Side-chain replacements in an antibody Fv modelled against an RTX toxin-activating lysine-acyltransferase

The starting design was an antibody Fv that sat against the RTX toxin-activating lysine-acyltransferase of Enterobacterales, using all three heavy chain (HC) CDR loops and the first and third light chain (LC) loops. All structures were computer models, and the effects on binding were predicted from them rather than measured.

Target: MSEWQQRILPSFELNQFCYYEDEHGHPIAFCNWAFLSEQNRDELLSGERELIHTDWRSGPHIFFPEMIAPFGHGREVARDLRRRVFLPWKGQKACTVRGKLDVQNNRCIRQVQWFFV

Starting design: VH: EVQLLESGGGLVQPGGSLRLSCAASGLIIDKYEMTWVRQAPGKGLEWVSGITAYGSYAYYADSVKGRFTISRDNSKNTLYLQMNSLRAEDTAVYYCAKIRNGPYTIDYWGQGTLVTVSS VL: DIQMTQSPSSLSASVGDRVTITCRSSQGTSYFLAWYQQKPEKAPQSLIYAVSYLHSGVPSRFSGSGSGTDFTLTISNLQPEDFATYYCQQAIHYPLTFGGGTKVEIK

Here is the predicted structure of the unmutated complex.
Amino acid sequence: MSEWQQRILPSFELNQFCYYEDEHGHPIAFCNWAFLSEQNRDELLSGERELIHTDWRSGPHIFFPEMIAPFGHGREVARDLRRRVFLPWKGQKACTVRGKLDVQNNRCIRQVQWFFV
Amino acid sequence: EVQLLESGGGLVQPGGSLRLSCAASGLIIDKYEMTWVRQAPGKGLEWVSGITAYGSYAYYADSVKGRFTISRDNSKNTLYLQMNSLRAEDTAVYYCAKIRNGPYTIDYWGQGTLVTVSS
Amino acid sequence: DIQMTQSPSSLSASVGDRVTITCRSSQGTSYFLAWYQQKPEKAPQSLIYAVSYLHSGVPSRFSGSGSGTDFTLTISNLQPEDFATYYCQQAIHYPLTFGGGTKVEIK
């Protein structure tokens, strides 16, 4: 199962993504999300396994597999998510996993980040 | 005006087959999950099946799994339900419905088409 | 499967009354909870989504509330056109399931 089939395709099928362009039509940001059961969230956050399509609508817990804003638009994306996309979920806890550089050991480690939408 | 118009219902013998169609107008369905919901005479609402926007995943109630097949043709703006091995308990009005993008509840319902399974 | 238990199954009320219908789910539904209205011999129509948000064109006398497993539809100042059957529905995971319905009848 490719990363595209695991991490991207289900979000398009379920319309659980946002895609942003500049005024000229150039892509500037992308994010997607899954609604996970507690068990699925715990398994995915632990690193025990990868996403499968049946995870994406399995429960109430918000998880962002991809949050990509490489040109400095992260604040605008977060604002749009809170004020428009997740307005019914206002104040609910969400999470993502990101890489953090461990400079002392010259390696990337995974870090769970928790936040509120 | 958004309209979902079901067709293909009728009287059929037990063990028979029917194919329901739902033609959408005033709405392009290719970005939305679509679903079938049925209502037996004098009874409540029962979800039957759903299909994702591009058709990659389909879901079924246990009572119809293996007998019914949901499909869509986005180029014709149409949803289908192939019903095989019909039973008396499948007698119902069948509604086509459009799912909103999050929180995935129904925002538009069709008029319904009656399926009667009787010897 | 998530079971949706709706109460009462029927009620009688007069125009102008405030009525309350409850819906309990067997598991938490978060904000994946809707209410539908169905008049006799008609298809259902969408009333409320995400627990408390009114569908377009729905009068403000309708309101929804609740969290976790317990949800409420309230109709303030009941009007003649509100005599119908009301269904709750969860959409948190498949199969999607409905409450058994609450018939609101004129007293």

Residues are numbered sequentially along each chain, and those without an HC or LC prefix belong to the target. CDR-H2 gathered around target E13, with hydrogen bonds from HC T52, HC S56 and the backbone of HC Y54. Target R57 formed a salt bridge with HC E33 and hydrogen bonds with LC Y94 and the backbone of LC A91. HC Y104 lay against Q16, F35 and R57, while LC Y31 and LC F32 together covered a nonpolar patch of F35, P88 and W89. Each round was made from, and compared with, the best design so far, called the baseline.

Round 1 tested LC I92H, which was computed to be strongly unfavorable. The isoleucine had rested on target loop residues G59 and P60, and the variant could not be placed reliably. A polar imidazole may suit this surface less well than an aliphatic side chain.

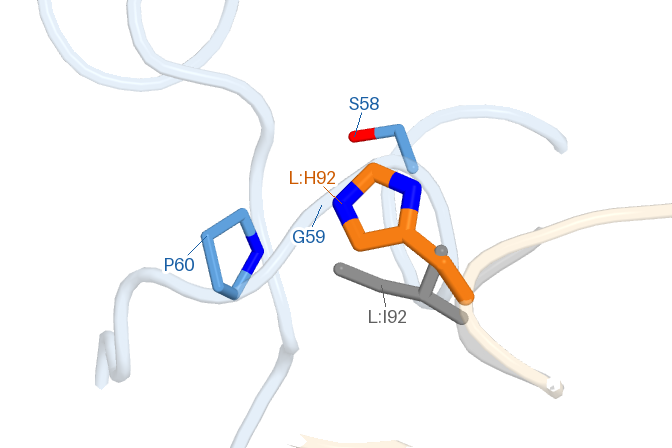
LC I92H is shown near target S58, G59 and P60, with the old side chain in gray, the new one in orange and target residues in blue. Each close-up shows one of several predicted models, with close polar atoms joined by dashes; the text goes by what most predictions agree on, which may be fewer bonds.

Round 2 combined HC Y54L, HC Y59F and LC A50L, and the modelled interface deteriorated sharply. HC Y54 had lain against F12 and E13, HC Y59 had grazed H53, and LC A50 had lacked a steady contact. No dependable pose emerged. Losing the ring beside F12 may have mattered, but no replacement was tested alone.

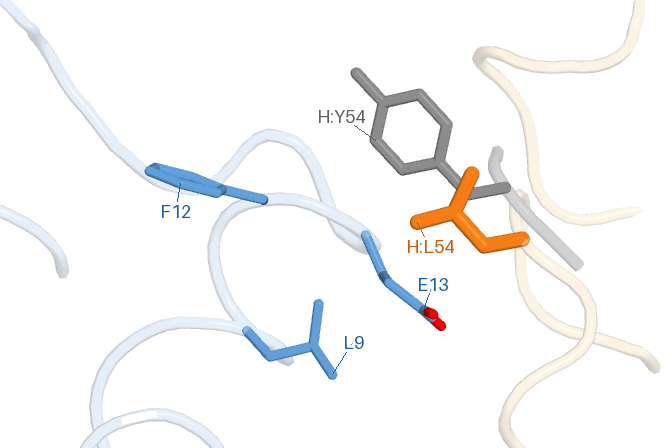
HC Y54L is shown beside target L9, F12 and E13.

In round 3, HC Y57H, HC Y59I and LC S30N were together expected to hurt considerably. HC Y57 had spanned P10, E13 and H53, with HC Y59 at the fringe and LC S30 against P60. Histidine might cover that helical surface less fully, although the variant's placement was too uncertain to tell.

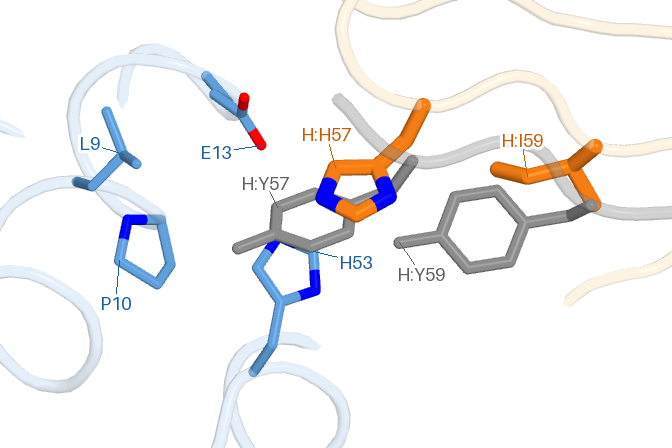
HC Y57H and HC Y59I appear with target L9, P10, E13 and H53.

Round 4 paired HC Y54K with HC Y104G, giving what was expected to be a much weaker binder. The pair removed both the ring beside F12 and a CDR-H3 side chain that had supplied broad packing, at a position hydrogen-bonded to Q16 and the L14 backbone. Either loss could have contributed, and the new contacts were unresolved.

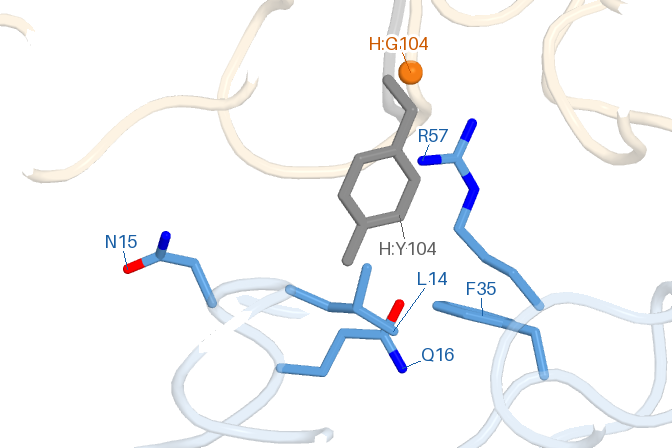
HC Y104G is laid onto the earlier design's pose among target L14, N15, Q16, F35 and R57.

Round 5 introduced HC A53V, and the modelled interface improved greatly. Alanine had only brushed E13 and N15, whereas valine packed against E13 and hydrogen-bonded to it through the main chain, including a backbone-to-backbone bond. Since a valine side chain cannot form hydrogen bonds, its branched bulk probably helped seat the loop. The gain came although HC Y104 lost its bonds to L14 and Q16, and LC A91 its bond to R57. This design became the baseline.

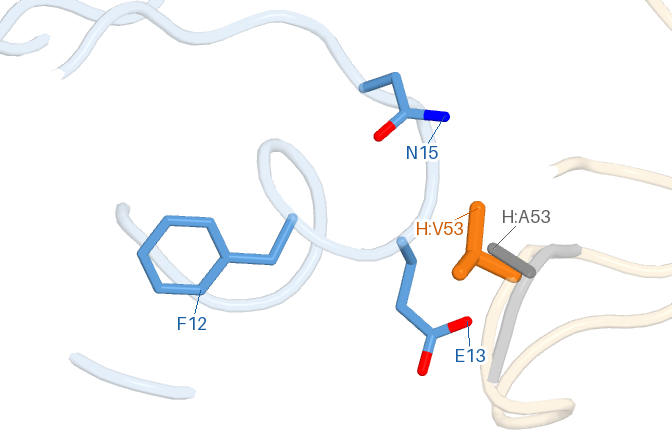
HC A53V is shown next to target F12, E13 and N15.

Round 6, with HC V53P and LC Y31G, was computed to be highly unfavorable, and no binding mode was well defined. Proline lacks the amide hydrogen that the valine may have offered E13, while glycine removed the ring that had covered P88 and W89. Both are plausible causes.

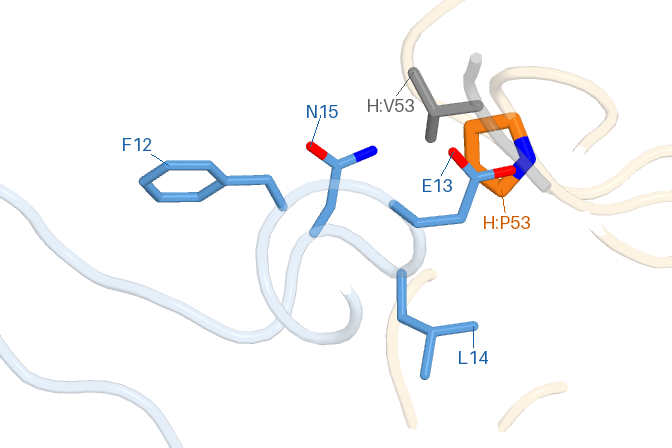
HC V53P appears alongside target F12, E13, L14 and N15.

Round 7 brought together HC P103V, HC Y104E and LC F32D, which were expected to hurt badly. HC P103 had touched W89, LC F32 had met F35 and W89, and HC Y104 had packed against Q16, F35 and R57 while bonding to the N15 backbone. The variant found no reliable pose, perhaps because carboxylates are costly to bury against aromatic rings.

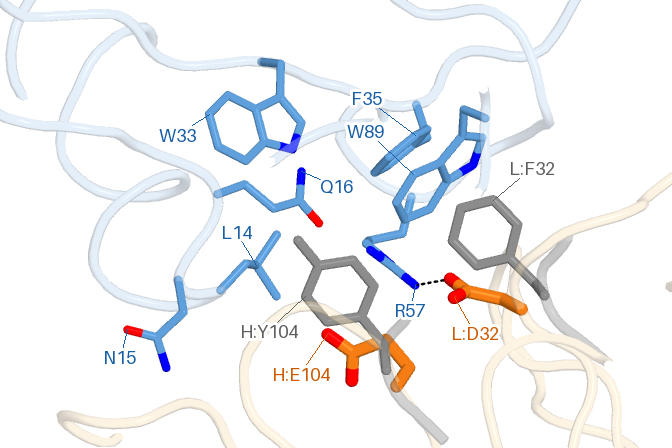
HC Y104E and LC F32D are shown with target residues including Q16, F35, R57 and W89.

In round 8, LC S30I left the modelled interface about as good as before. The serine, which in this baseline hydrogen-bonded to W89, gave way to an isoleucine with no persistent contact. Packing of LC Y31 on P88 and LC I92 on P60 also lapsed, suggesting some tolerance in this region. The replacement was not kept.

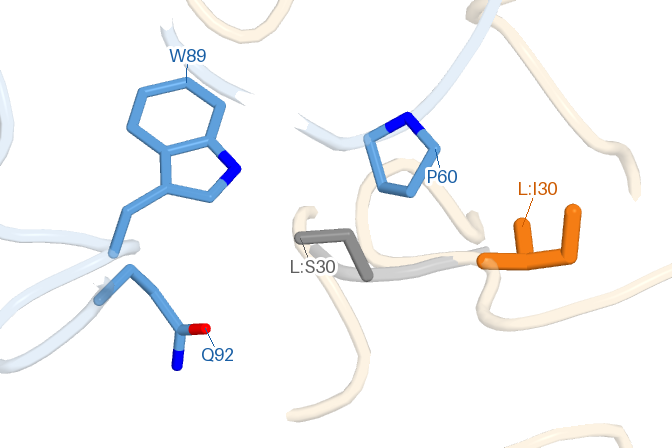
LC S30I is drawn near target P60, W89 and Q92.

With LC A50V in round 9, the design was expected to be a far weaker binder. Alanine by now touched P88, as did valine. LC Y31 lost P88 and HC Y57 lost P10, while LC S30 gained contact with P60. Crowding is possible, but these modest shifts do not explain so large an effect.

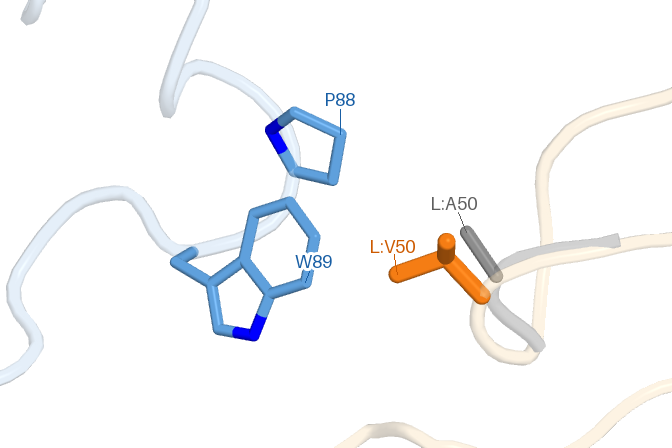
LC A50V is shown beside target P88 and W89.

Round 10 tested HC Y57R, and the modelled interface deteriorated severely. The tyrosine had covered P10, E13 and H53, and no trustworthy arrangement replaced it. Despite the nearby acidic E13, this site appeared to prefer a broad ring to a flexible cation.

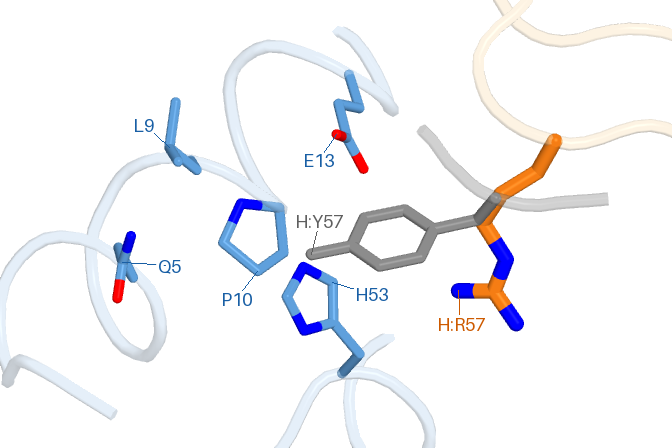
HC Y57R appears with target Q5, L9, P10, E13 and H53.

Round 11 combined HC E33D, HC T52N and HC P103I and was computed to be very unfavorable. The original residues had supplied, respectively, the R57 salt bridge, a hydrogen bond to E13 and packing on W89. Aspartate keeps the charge but may not reach R57, a possibility that the uncertain pose and accompanying replacements left open.

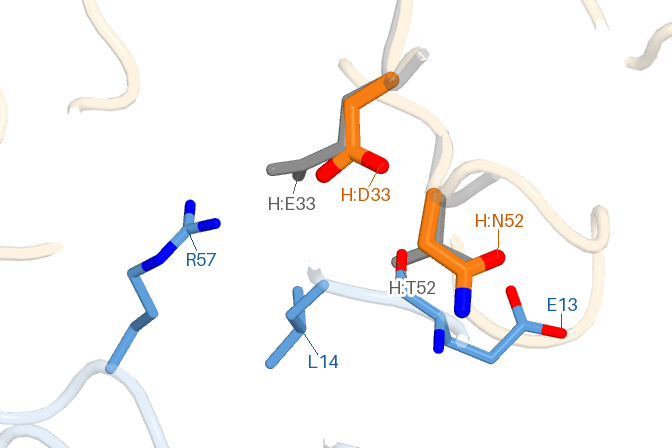
HC E33D and HC T52N are overlaid on the earlier design's pose near target E13, L14 and R57.

In round 12, LC H93L was expected to help. Both side chains packed against S58, and HC Y57 lost its contact with P10, so the contacts offered no clear reason for the gain. The leucine joined HC V53 in the baseline.

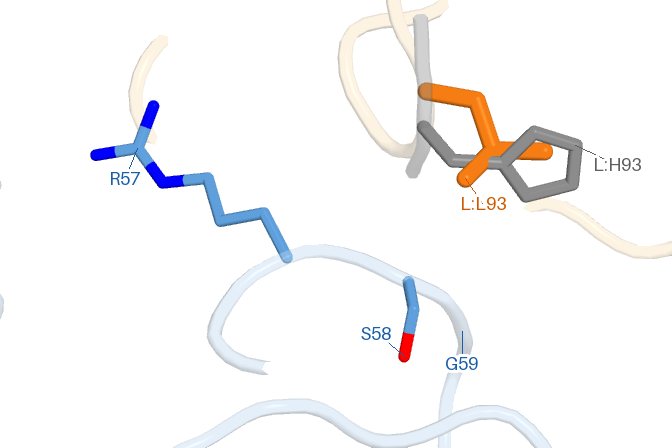
LC H93L is shown along target R57, S58 and G59.

Round 13 introduced HC Y32K, HC G55D and LC F32Y, and the modelled interface deteriorated greatly, leaving no convincing pose. HC Y32 had only skimmed N15, but the HC G55 backbone had bonded to E13, which an aspartate might repel. The added hydroxyl at LC position 32 might also have fitted poorly against F35 and W89.

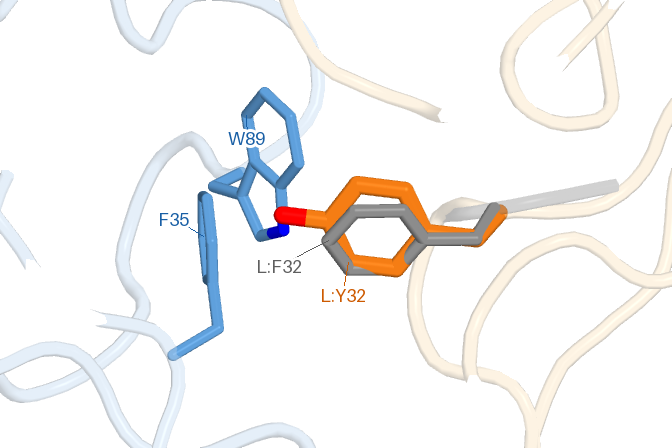
LC F32Y is placed on the earlier design's pose beside target F35 and W89.

Round 14 paired HC T52S with LC Y53F and was computed to be favorable. Serine kept threonine's hydrogen bond and packing with E13, phenylalanine kept tyrosine's contacts with L87 and P88, and HC Y57 regained P10. Trimming a methyl and a hydroxyl may have eased the fit while preserving the useful chemistry, though their separate effects were unknown. Both were carried forward.

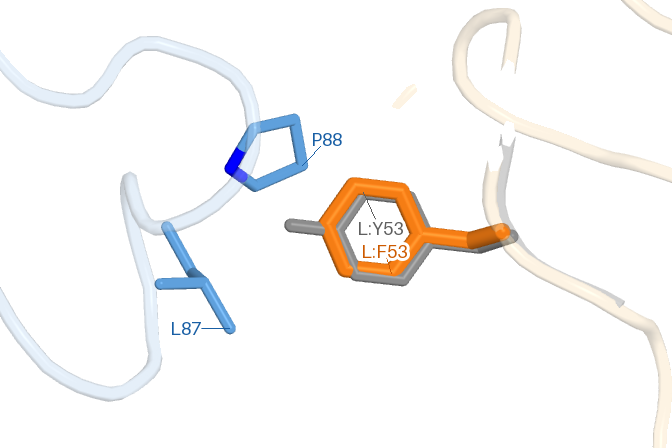
LC Y53F is drawn against target L87 and P88.

Round 15 combined HC N101P, HC Y104N and LC L96Y, and the result was expected to be a stronger binder. HC P101 still packed on N15 but lacked the former hydrogen bond. HC N104 exchanged tyrosine's packing and N15 backbone bond for a hydrogen bond to R57, and LC Y96 bonded to R57 where leucine had made no steady contact. LC Y94 regained a bond to R57 and HC V53 a backbone bond to E13, while HC P103 left W89. Better polar pairing around R57 plausibly outweighed the lost packing, and the replacements were kept as a set.

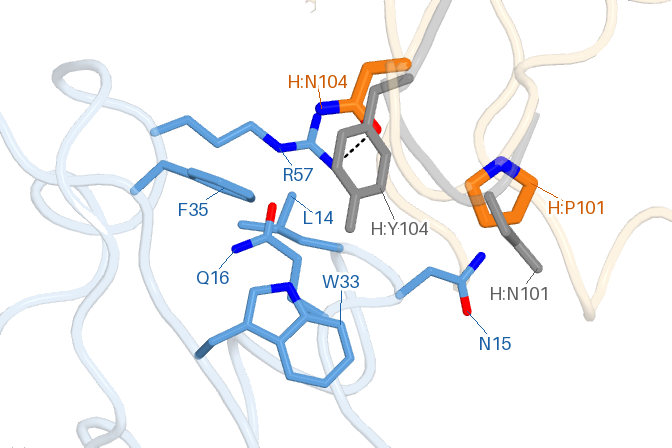
HC Y104N and HC N101P are shown with target residues including N15, Q16, F35 and R57.

The best design was that of round 15, carrying HC T52S, HC A53V, HC N101P, HC Y104N, LC Y53F, LC H93L and LC L96Y. Its interface was modelled with confidence, and it was expected to be a much stronger binder than the starting design.

Final design: VH: EVQLLESGGGLVQPGGSLRLSCAASGLIIDKYEMTWVRQAPGKGLEWVSGISVYGSYAYYADSVKGRFTISRDNSKNTLYLQMNSLRAEDTAVYYCAKIRPGPNTIDYWGQGTLVTVSS VL: DIQMTQSPSSLSASVGDRVTITCRSSQGTSYFLAWYQQKPEKAPQSLIYAVSFLHSGVPSRFSGSGSGTDFTLTISNLQPEDFATYYCQQAILYPYTFGGGTKVEIK

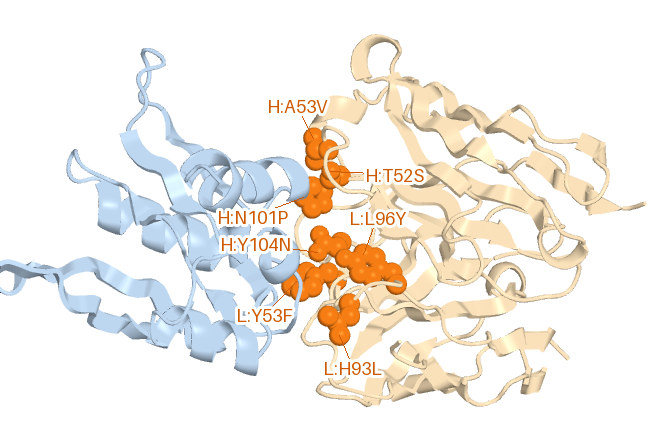
The final complex is shown with the target in pale blue, the binder in pale orange and side chains that differ from the start as orange spheres.

The predictions favor a binder that surrounds target E13 and R57 with polar partners and covers the nearby nonpolar surfaces. E13 is best met by the CDR-H2 backbone, with valine at HC 53, glycine at HC 55 and small hydroxyl side chains at HC 52 and HC 56, supported by tyrosines at HC 54 and HC 57. R57 suits glutamate at HC 33 together with neutral hydrogen-bonding partners at HC 104, LC 94 and LC 96. The patch of F35, L87, P88 and W89 suits aromatic rings at LC 31, LC 32 and LC 53, and the S58 to P60 loop suits aliphatic residues at LC 92 and LC 93. Single replacements argue against histidine at LC 92, arginine at HC 57 and valine in place of alanine at LC 50. Less certainly, because they were tested only in combinations, the predictions disfavor proline or added charge in the loop around E13, and glycine or acidic residues facing the aromatic patch.